# Reading an acidic loop and its neighbours: a binder study guide

An isoleucine sits in a surface loop of this target with acidic residues on both sides, a greasy side chain in a negatively charged stretch. Any binder that settles here has to deal with both characters at once. The target is an Immunity protein 63 domain-containing protein from Eubacteriales, and the binder is a minibinder of 90 residues.

Target sequence: MSYSDEINIRIQKAKNKAKKYIEKEQLVSFMNNTKWEEFRKAMLEEMPFPPPYILKTIYEIEDDSKYYAHFSSDVNYLGGYDEESFVWLQYYLIEWIKVRPRYYKVQGGILASKKIIHDAEKEFIEILNKYYINYEKDNDLYVIYGYKRIG

Starting binder sequence: MKSYEEVLEELSRFKFEFMYLVPDSKRLFDKIGKVIYYAYMAIDGDELDKRDAIRAMESLIDYVEENAPPSPARDELISILRELIAKLRQ

Computed backbone of the complex, before any changes:
């Protein structure tokens, strides 16, 4: 058995494990690899800046805790959308992504520092519409579901 | 005596509670998510799957020890990770 064959066996094993989990948890698919790839590339190549996001995989457990509110305000960092940052997880593992299409920088001196908001919401919506990517707005967040749970 | 899977479920909670651990939460958030993925792949996994999970867990422990101020939440996270590593090495 070659090294290449061994890698392919592990890749297929991971895919089969995900398929069993998706079936067991009755997850309903709303994206595919092609649409995720179009989204990822658009965030890198067509957006004025790569917008910050948080991402949940199918294997992670959500709690009813209010501690989930962390991403409820603007952040001072950008999202990672290159293959190593975004695709290190396989697209079929993405349950949802929550995107803020803006971020801030702090500018100014000791006495007068201020937040400067960089807002690309219009560009973000235009890209989602261009590629026929469904989304739901939750306050300031744009939620794109790879899967939804029945129940 | 919690099972590996039961301990792994506790780890998911920390991804969504990470605001108490570090000032720059994005990097910690991403690392915890990556550990959860590799830990899940190690369920019924071969020795390579287990090795990858242990490496990810040790990397997160090192990161937290270097970058997070001492706190009960930090200690709990490290304790959970060490328990998972121990179960994988059996």
């Amino acid at each position: 058995m070659s090294y290449s064959d061994e890698i392919n066996i592990r890749i297929q094993k991971a895919k089969n494990k995900a398929k069993k989990y998706i079936e067991k948890e009755q997850l309903v698919s709303f994206m595919n690899n092609t649409k995720w790839e179009e989204f990822r590339k658009a965030m890198l190549e067509e957006m004025p800046f790569p917008p910050p996001y948080i991402l949940k995989t199918i294997y992670e457990i959500e709690d009813d805790s209010k501690y989930y509110a962390h991403f409820s305000s603007d952040v001072n960092y950008l999202g990672g959308y290159d293959e190593e940052s975004f695709v290190w997880l396989q697209y079929y593992l993405i349950e949802w992504i929550k995107v803020r299409p803006r971020y801030y920088k702090v500018q100014g001196g000791i006495l007068a520092s201020k937040k400067i908001i960089h807002d690309a919401e219009k560009e973000f919506i235009e890209i989602l519409n261009k590629y026929y990517i469904n989304y739901e707005k939750d306050n300031d967040l744009y939620v794109i579901y790879g899967y939804k749970r029945i129940g | 005596m919690k099972s590996y899977e039961e301990v792994l479920e506790e780890l998911s909670r920390f991804k969504f509670e990470f605001m108490y651990l570090v000032p720059d939460s994005k990097r910690l958030f991403d690392k915890i998510g990556k550990v959860i993925y590799y830990a899940y792949m190690a369920i019924d996994g071969d020795e390579l799957d287990k090795r990858d999970a242990i490496r990810a867990m040790e990397s997160l422990i090192d990161y937290v020890e270097e970058n997070a101020p001492p706190s009960p939440a930090r200690d709990e996270l490290i304790s959970i990770l060490r328990e998972l590593i121990a179960k994988l090495r059996q």

That isoleucine is the target's Ile61, flanked by Glu60, Glu62, Asp63 and Asp64. Nearby lie the target's Ile54, Leu55, His70 and Trp96, and further off a basic patch of Arg10, Lys13 and Lys17. In the starting design, binder helix 1 runs along the acidic loop, helix 2 crosses the middle of the site, and the start of helix 3 faces the basic patch.

Every structure and every outcome here is computed, not measured, so experiments could tell a different story about binding. Each step tries a swap on the best design so far, called the incumbent. Try to guess each answer before reading it.

## Step 1: D46L

Q: Binder residue 46 sits in the loop between helices 2 and 3, near the target's basic patch. What happens when its aspartate becomes leucine?

A: Predicted binding is weaker, and the incumbent stays. Asp46 makes only faint contact with the target's Arg10 and Lys13. Leu46 touches more, resting against the target's Glu6, Ile9 and Arg10, but binder Asp49 loses its salt bridge with the target's Lys13. A likely reason is that an uncharged side chain suits this basic patch less well than an acid does.

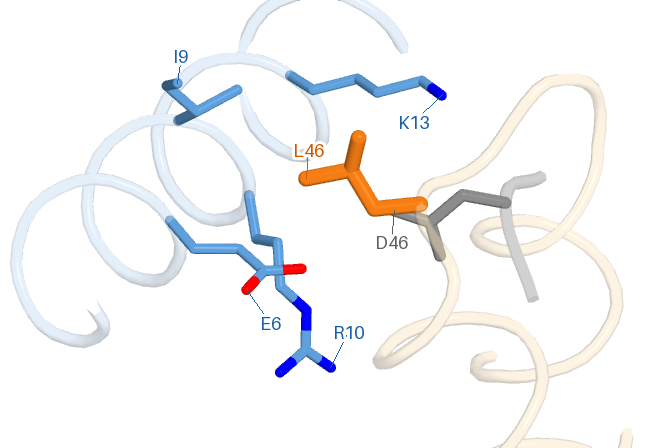
Close-up of D46L, with the old side chain in gray, the new one in orange and the target's Glu6, Ile9, Arg10 and Lys13 in blue. The close-ups each come from a single predicted structure, whose polar contacts are dashed; the text follows the consensus of the predictions, so the two can differ.

## Step 2: S25D

Q: Binder residue 25 lies in the loop between helices 1 and 2, close to the target's His70. How does aspartate compare with serine here?

A: The design with Asp25 ranks higher and becomes the incumbent. The swapped residue does not show why: Ser25 only grazes the target's His70, and Asp25 holds no lasting contact at all. What changes is next door, where binder Phe16 now also reaches the target's Lys56, Glu60 and Glu62. Whether the swap causes that shift is uncertain.

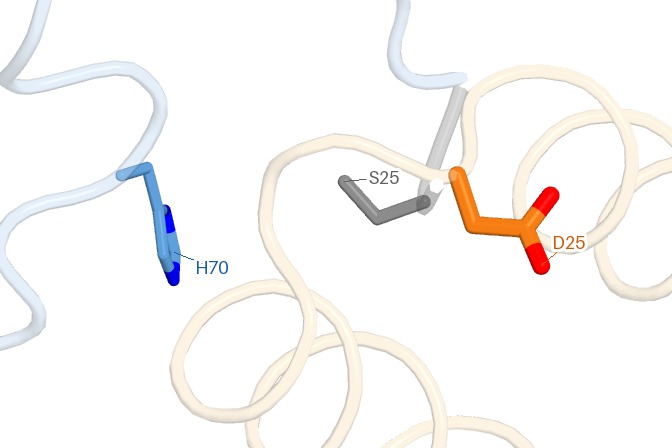
Close-up of S25D near the target's His70.

## Step 3: E17K and E76R

Q: Two swaps arrive together, each turning an acid into a base. Residue 17 is on binder helix 1, near the target's acidic loop, and residue 76 is on helix 4. What does the pair do?

A: This pair is predicted to bind more tightly, and both swaps are carried forward. Yet contacts are lost: Glu17 leans on the target's Tyr68, while Lys17 has no steady partner, and residue 76 touches nothing before or after. Binder Ser12 and Phe16 each lose a contact too. Positive charge near the acidic loop may help from a distance, but the two swaps are never tested apart.

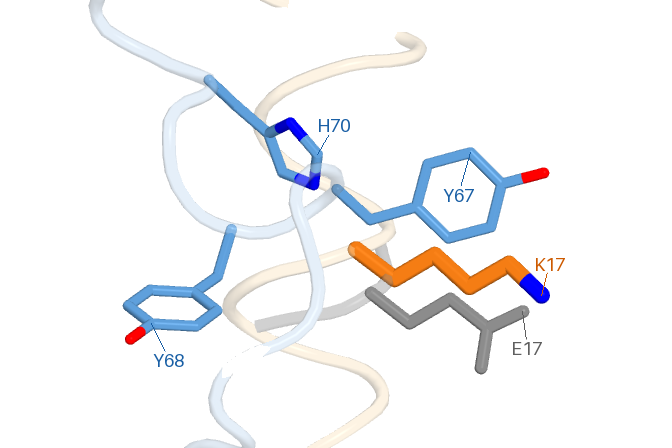
Close-up of E17K, with the target's Tyr67, Tyr68 and His70.

## Step 4: F29W

Q: Binder residue 29, on helix 2, faces the target's Ile54. What does exchanging phenylalanine for the larger tryptophan do?

A: Predicted binding is stronger, and Trp29 joins the incumbent. Phe29 touches only the target's Ile54. Trp29 covers Ile54, His70 and Trp96, and its side chain hydrogen-bonds to the backbone of Leu55. Binder Lys15 gives up its own bond to that backbone, and Tyr37 loses the target's Leu89. The larger aromatic surface, with a polar group as well, probably outweighs those losses.

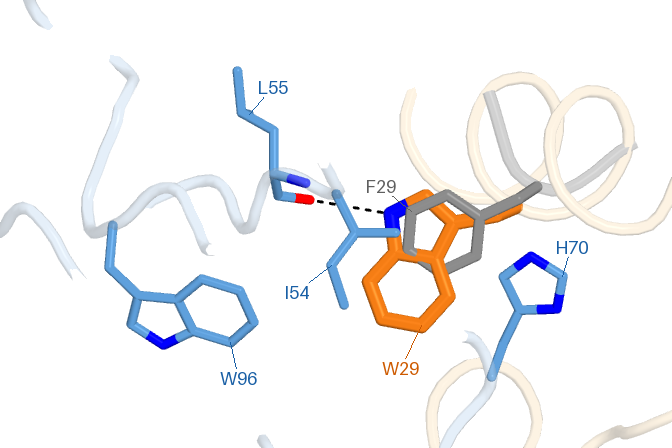
Close-up of F29W, with the target's Ile54, Leu55, His70 and Trp96.

## Step 5: Y38I and M41W

Q: Both positions are on binder helix 2. Tyrosine 38 becomes isoleucine while methionine 41 becomes tryptophan. Does the new aromatic make up for the lost one?

A: No, the double swap ranks far lower, and the incumbent is unchanged. Met41 lies against the target's Ala14 and Lys17, whereas Trp41 keeps only Ala14. Tyr38 has a slight contact with the target's Trp88, which Ile38 lacks. Bulky tryptophan may fit poorly at 41, but with two swaps made at once the blame cannot be assigned.

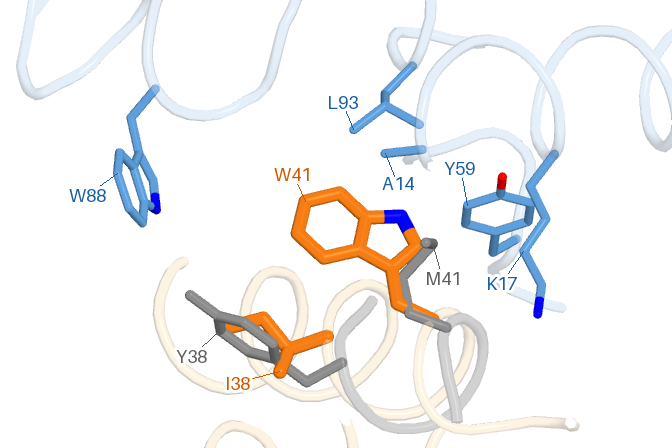
Close-up of Y38I and M41W, with the target's Ala14, Lys17, Tyr59, Trp88 and Leu93.

## Step 6: D25L

Q: Back to the loop between helices 1 and 2. How does a greasy leucine fare in place of Asp25?

A: It makes no clear difference to predicted binding, so the incumbent stays. Asp25 only brushes the target's His70, while Leu25 rests firmly against it. Binder Phe16 also gains the target's Tyr68, and Met19 gains Ala69. These extra contacts bring no predicted benefit, and they do not explain why.

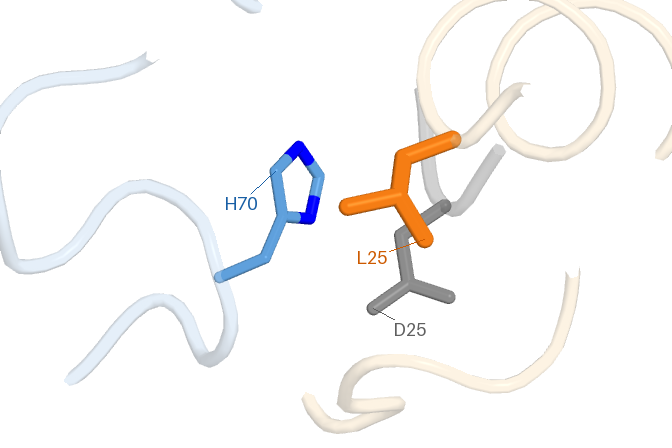
Close-up of D25L, with the target's His70.

## Step 7: R13M and F16H

Q: On binder helix 1, arginine 13 becomes methionine and phenylalanine 16 becomes histidine. Both face the acidic loop. What is the net effect?

A: The design ranks level with the incumbent, which is kept. Arg13 hydrogen-bonds through its side chain to the backbone of the target's Glu62, while Met13 sits against Asp63 instead. Phe16 spans the target's Lys56, Glu60, Ile61, Glu62 and Trp96. His16 keeps only Lys56 and Glu62, but hydrogen-bonds to Glu60. That polar bond may offset the lost greasy contact, though the two swaps cannot be separated.

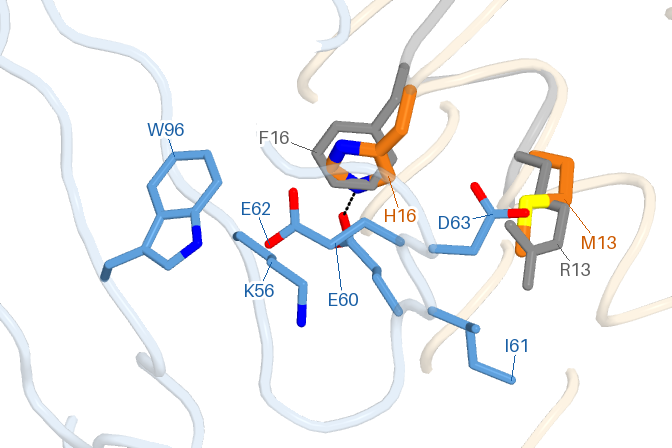
Close-up of R13M and F16H, with the target's Lys56, Glu60, Ile61, Glu62, Asp63 and Trp96.

## Step 8: R13T

Q: Now residue 13 changes alone, from arginine to the much smaller threonine. Is the positive charge missed?

A: Not noticeably: predicted binding is about equal, and the incumbent stays. The side-chain bond to the backbone of the target's Glu62 goes, and Thr13 touches Ile61 instead. Around it, binder Ser12 trades its side-chain bond to the backbone of Ile61 for one to that of Tyr59, and Lys15 gains a bond to the backbone of Leu55. Binder Glu9 and Phe16 each lose a contact. Gains and losses may roughly cancel.

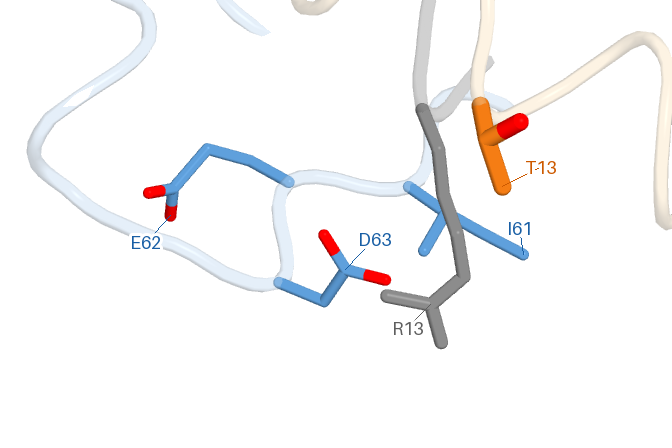
Close-up of R13T, with the target's Ile61, Glu62 and Asp63.

## Step 9: W29V

Q: Tryptophan 29 on binder helix 2 shrinks to valine. How much does its size matter?

A: This one is predicted to bind more weakly, and the incumbent keeps Trp29. Contacts with the target's Ile54, His70 and Trp96 vanish, as does the bond to the backbone of Leu55, and Val29 has no steady contact of its own. Binder Met19 picks up Ile54, which does not compensate. Valine is probably too small to cover this surface.

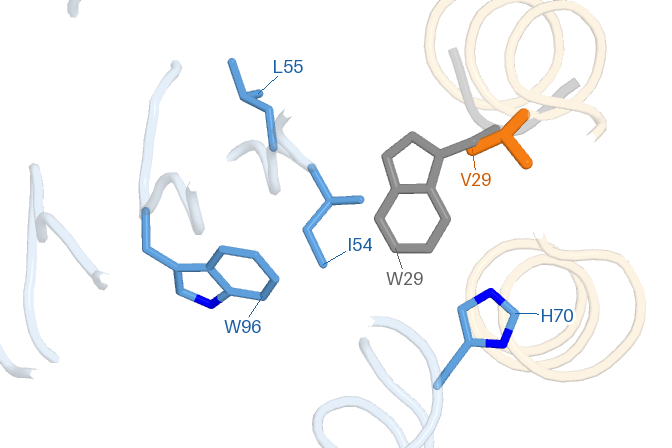
Close-up of W29V, with the target's Ile54, Leu55, His70 and Trp96.

## Step 10: D46E

Q: Residue 46 returns, this time keeping its negative charge but gaining length. Is glutamate any different from aspartate?

A: Hardly: the two rank about the same, and Asp46 remains. Glu46 forms a salt bridge with the target's Lys13, which Asp46 merely approaches. Binder Asp49 loses its own bridge to Lys13, while Asp52 gains one to Arg10. The acids seem to share the basic patch among themselves, so keeping the charge may matter more than the length.

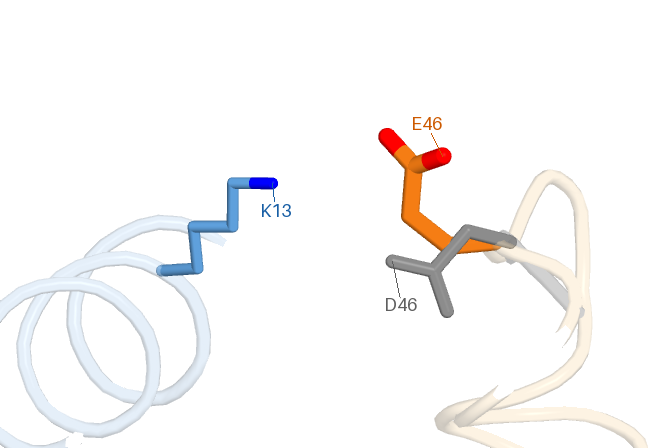
Close-up of D46E, with the target's Lys13.

## Step 11: S12Y

Q: Serine 12, on binder helix 1, lies beside the target's Ile61. What does a large tyrosine do there?

A: Predicted binding is much weaker, and Ser12 is retained. The serine touches Ile61 and bonds to its backbone through its side chain. Tyr12 still touches Ile61, but its bond there now runs backbone to backbone. Nearby, binder Arg13 loses the backbone of Glu62, Phe16 loses Ile61 and Lys17 loses Asp63. Losing the serine's own polar contact is one plausible reason.

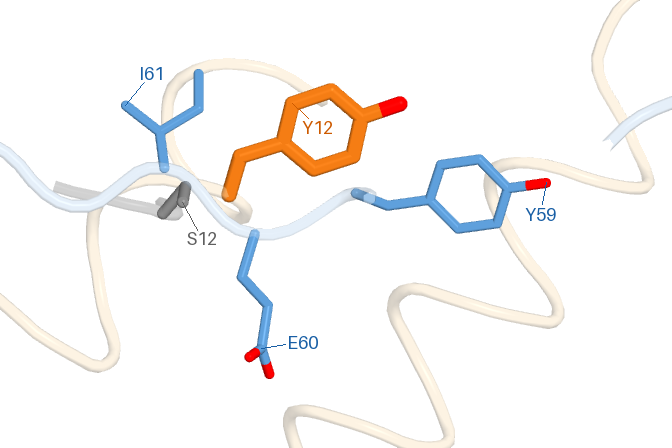
Close-up of S12Y, with the target's Tyr59, Glu60 and Ile61.

## Step 12: F18A

Q: Phenylalanine 18, also on binder helix 1, is cut back to alanine. Does the interface notice?

A: The design ranks lower, so the incumbent stands. Neither Phe18 nor Ala18 has a steady target contact, and no other contact changes, so the interface offers no explanation. Perhaps the large greasy side chain helps hold the binder itself together.

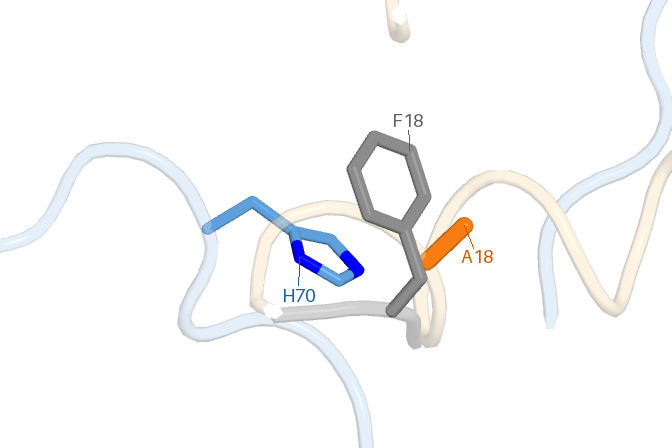
Close-up of F18A, with the target's His70.

## Step 13: K34W

Q: Lysine 34 on binder helix 2 rests against the target's Trp88. Would an aromatic partner be better?

A: Tryptophan is predicted to bind more weakly here, and Lys34 stays. Trp34 still meets the target's Trp88 but adds no new partner. Across the interface, binder Arg13 loses its bond to the backbone of Glu62, and Lys17 loses Asp63. Why a swap at 34 should go with those losses is not clear from the contacts.

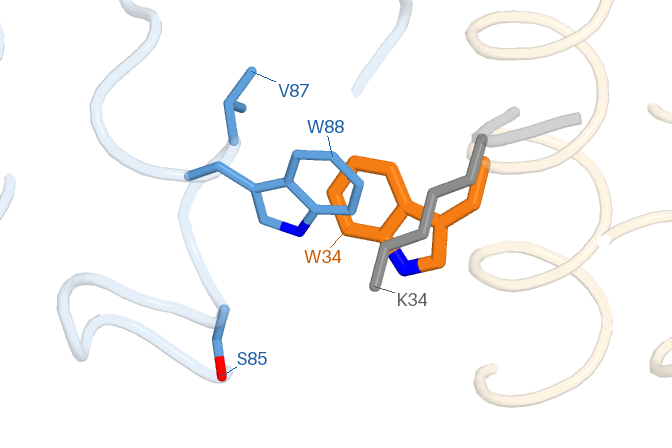
Close-up of K34W, with the target's Ser85, Val87 and Trp88.

## Step 14: P23T

Q: Proline 23 is in the loop between binder helices 1 and 2, away from the target. Can threonine there make any difference?

A: It does: this version ranks higher and becomes the incumbent. Residue 23 touches nothing before or after, so any benefit must be indirect. Binder Phe16 gains the target's Tyr68, Asp24 gains a hydrogen bond to His70, and Asp52 gains a salt bridge with Arg10. The contacts do not show how the swap would bring these about.

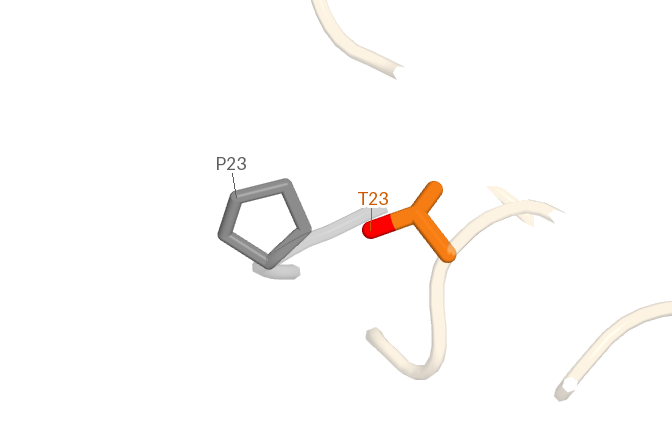
Close-up of P23T, with the old binder laid onto the new pose and no target residue close enough to be drawn.

## Step 15: W29E and I43W

Q: On helix 2, binder tryptophan 29 becomes glutamate, while isoleucine 43, in the loop after that helix, becomes tryptophan. How does the pair do?

A: Predicted binding is weaker, and neither swap is kept. Trp29 covers the target's Ile54, Leu55, His70 and Trp96, but Glu29 keeps only Ile54, along with the bond to Leu55's backbone. At 43, the binder's backbone hydrogen bond to the target's Lys17 disappears. The small, charged glutamate probably covers this greasy, aromatic surface poorly, though the share due to I43W is unknown.

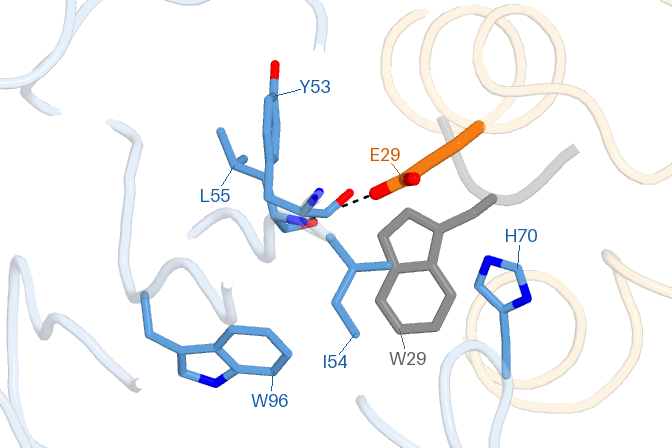
Close-up of W29E, with the target's Tyr53, Ile54, Leu55, His70 and Trp96.

## Step 16: D25V

Q: Residue 25 is tried once more, with valine replacing aspartate. Does it behave as leucine did?

A: Not quite: valine ranks lower, and Asp25 stays. Val25 rests against the target's His70, as Leu25 did. This time, however, binder Asp24 loses its hydrogen bond to His70, Trp29 loses Trp96 and Ile36 loses Tyr59. Those losses may outweigh one greasy contact.

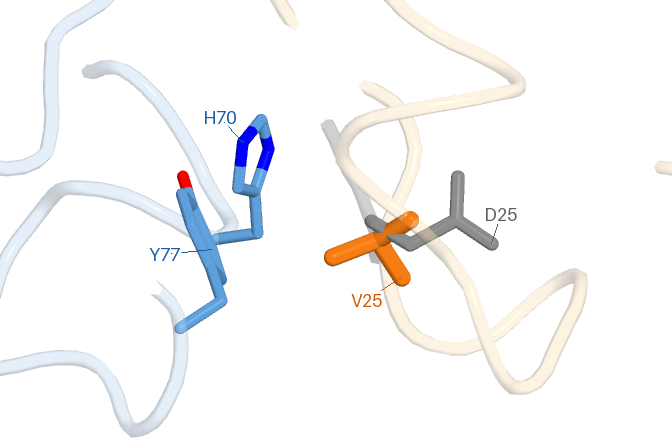
Close-up of D25V, with the target's His70 and Tyr77.

## Step 17: S12V

Q: Serine 12 becomes valine, a far smaller change than tyrosine. Is it better tolerated?

A: No, it is predicted to bind much more weakly, and the incumbent keeps Ser12. Val12 still touches the target's Glu60 and Ile61, but it cannot make the side-chain bond to the backbone of Ile61. Binder Arg13 also loses Glu62 and Asp64, despite a new salt bridge between Lys17 and Asp63. As with tyrosine, the missing polar contact is a likely factor.

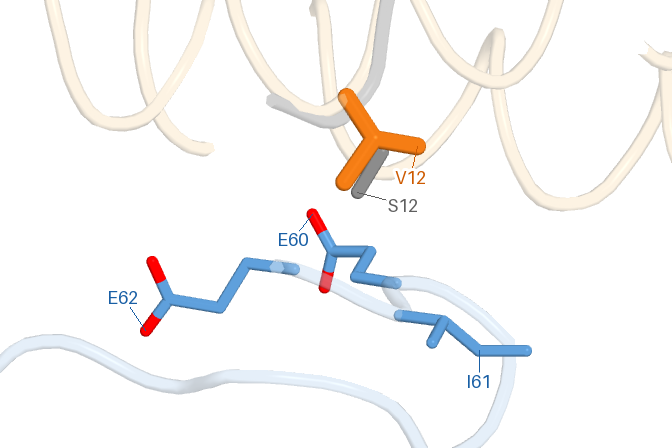
Close-up of S12V, with the target's Glu60, Ile61 and Glu62.

## The design that stands at the end

The overall best is the version from step 14, carrying E17K, P23T, S25D, F29W and E76R. It ranks far higher than the starting design in predicted binding.

Final binder sequence: MKSYEEVLEELSRFKFKFMYLVTDDKRLWDKIGKVIYYAYMAIDGDELDKRDAIRAMESLIDYVEENAPPSPARDRLISILRELIAKLRQ

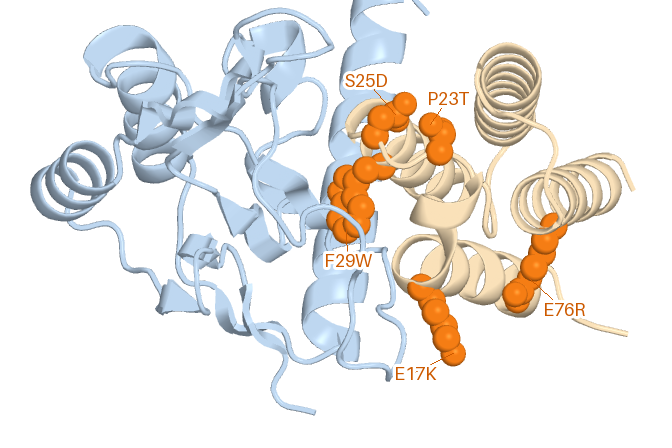
The whole final complex, with the target in pale blue, the binder in pale orange and the side chains that differ from the start as orange spheres.

## What this target wants from a binder

Along the acidic loop, the predictions favor a small polar side chain at binder position 12: serine can bond to the target's backbone, and both tyrosine and valine cost a great deal. Position 13 is forgiving, since threonine ranks level with arginine, as does methionine when paired with F16H. Lysine at 17 is a reasonable choice beside so many acids, though its benefit was only seen together with E76R.

Against the target's Ile54, Leu55, His70 and Trp96, position 29 wants a broad aromatic. Tryptophan outranks phenylalanine and valine, and glutamate fares worse in a paired test. Facing Arg10 and Lys13, position 46 should stay acidic, with either length acceptable, alongside Asp49 and Asp52.

The predictions advise against valine at 25, although leucine ties with aspartate; against tryptophan at 34; and against trimming Phe18, even though it touches nothing on the target. Y38I with M41W is best avoided as a pair. Two broader lessons follow. More contact does not always mean stronger predicted binding, as D46L shows, and a residue that never meets the target, such as the one at 23, can still matter.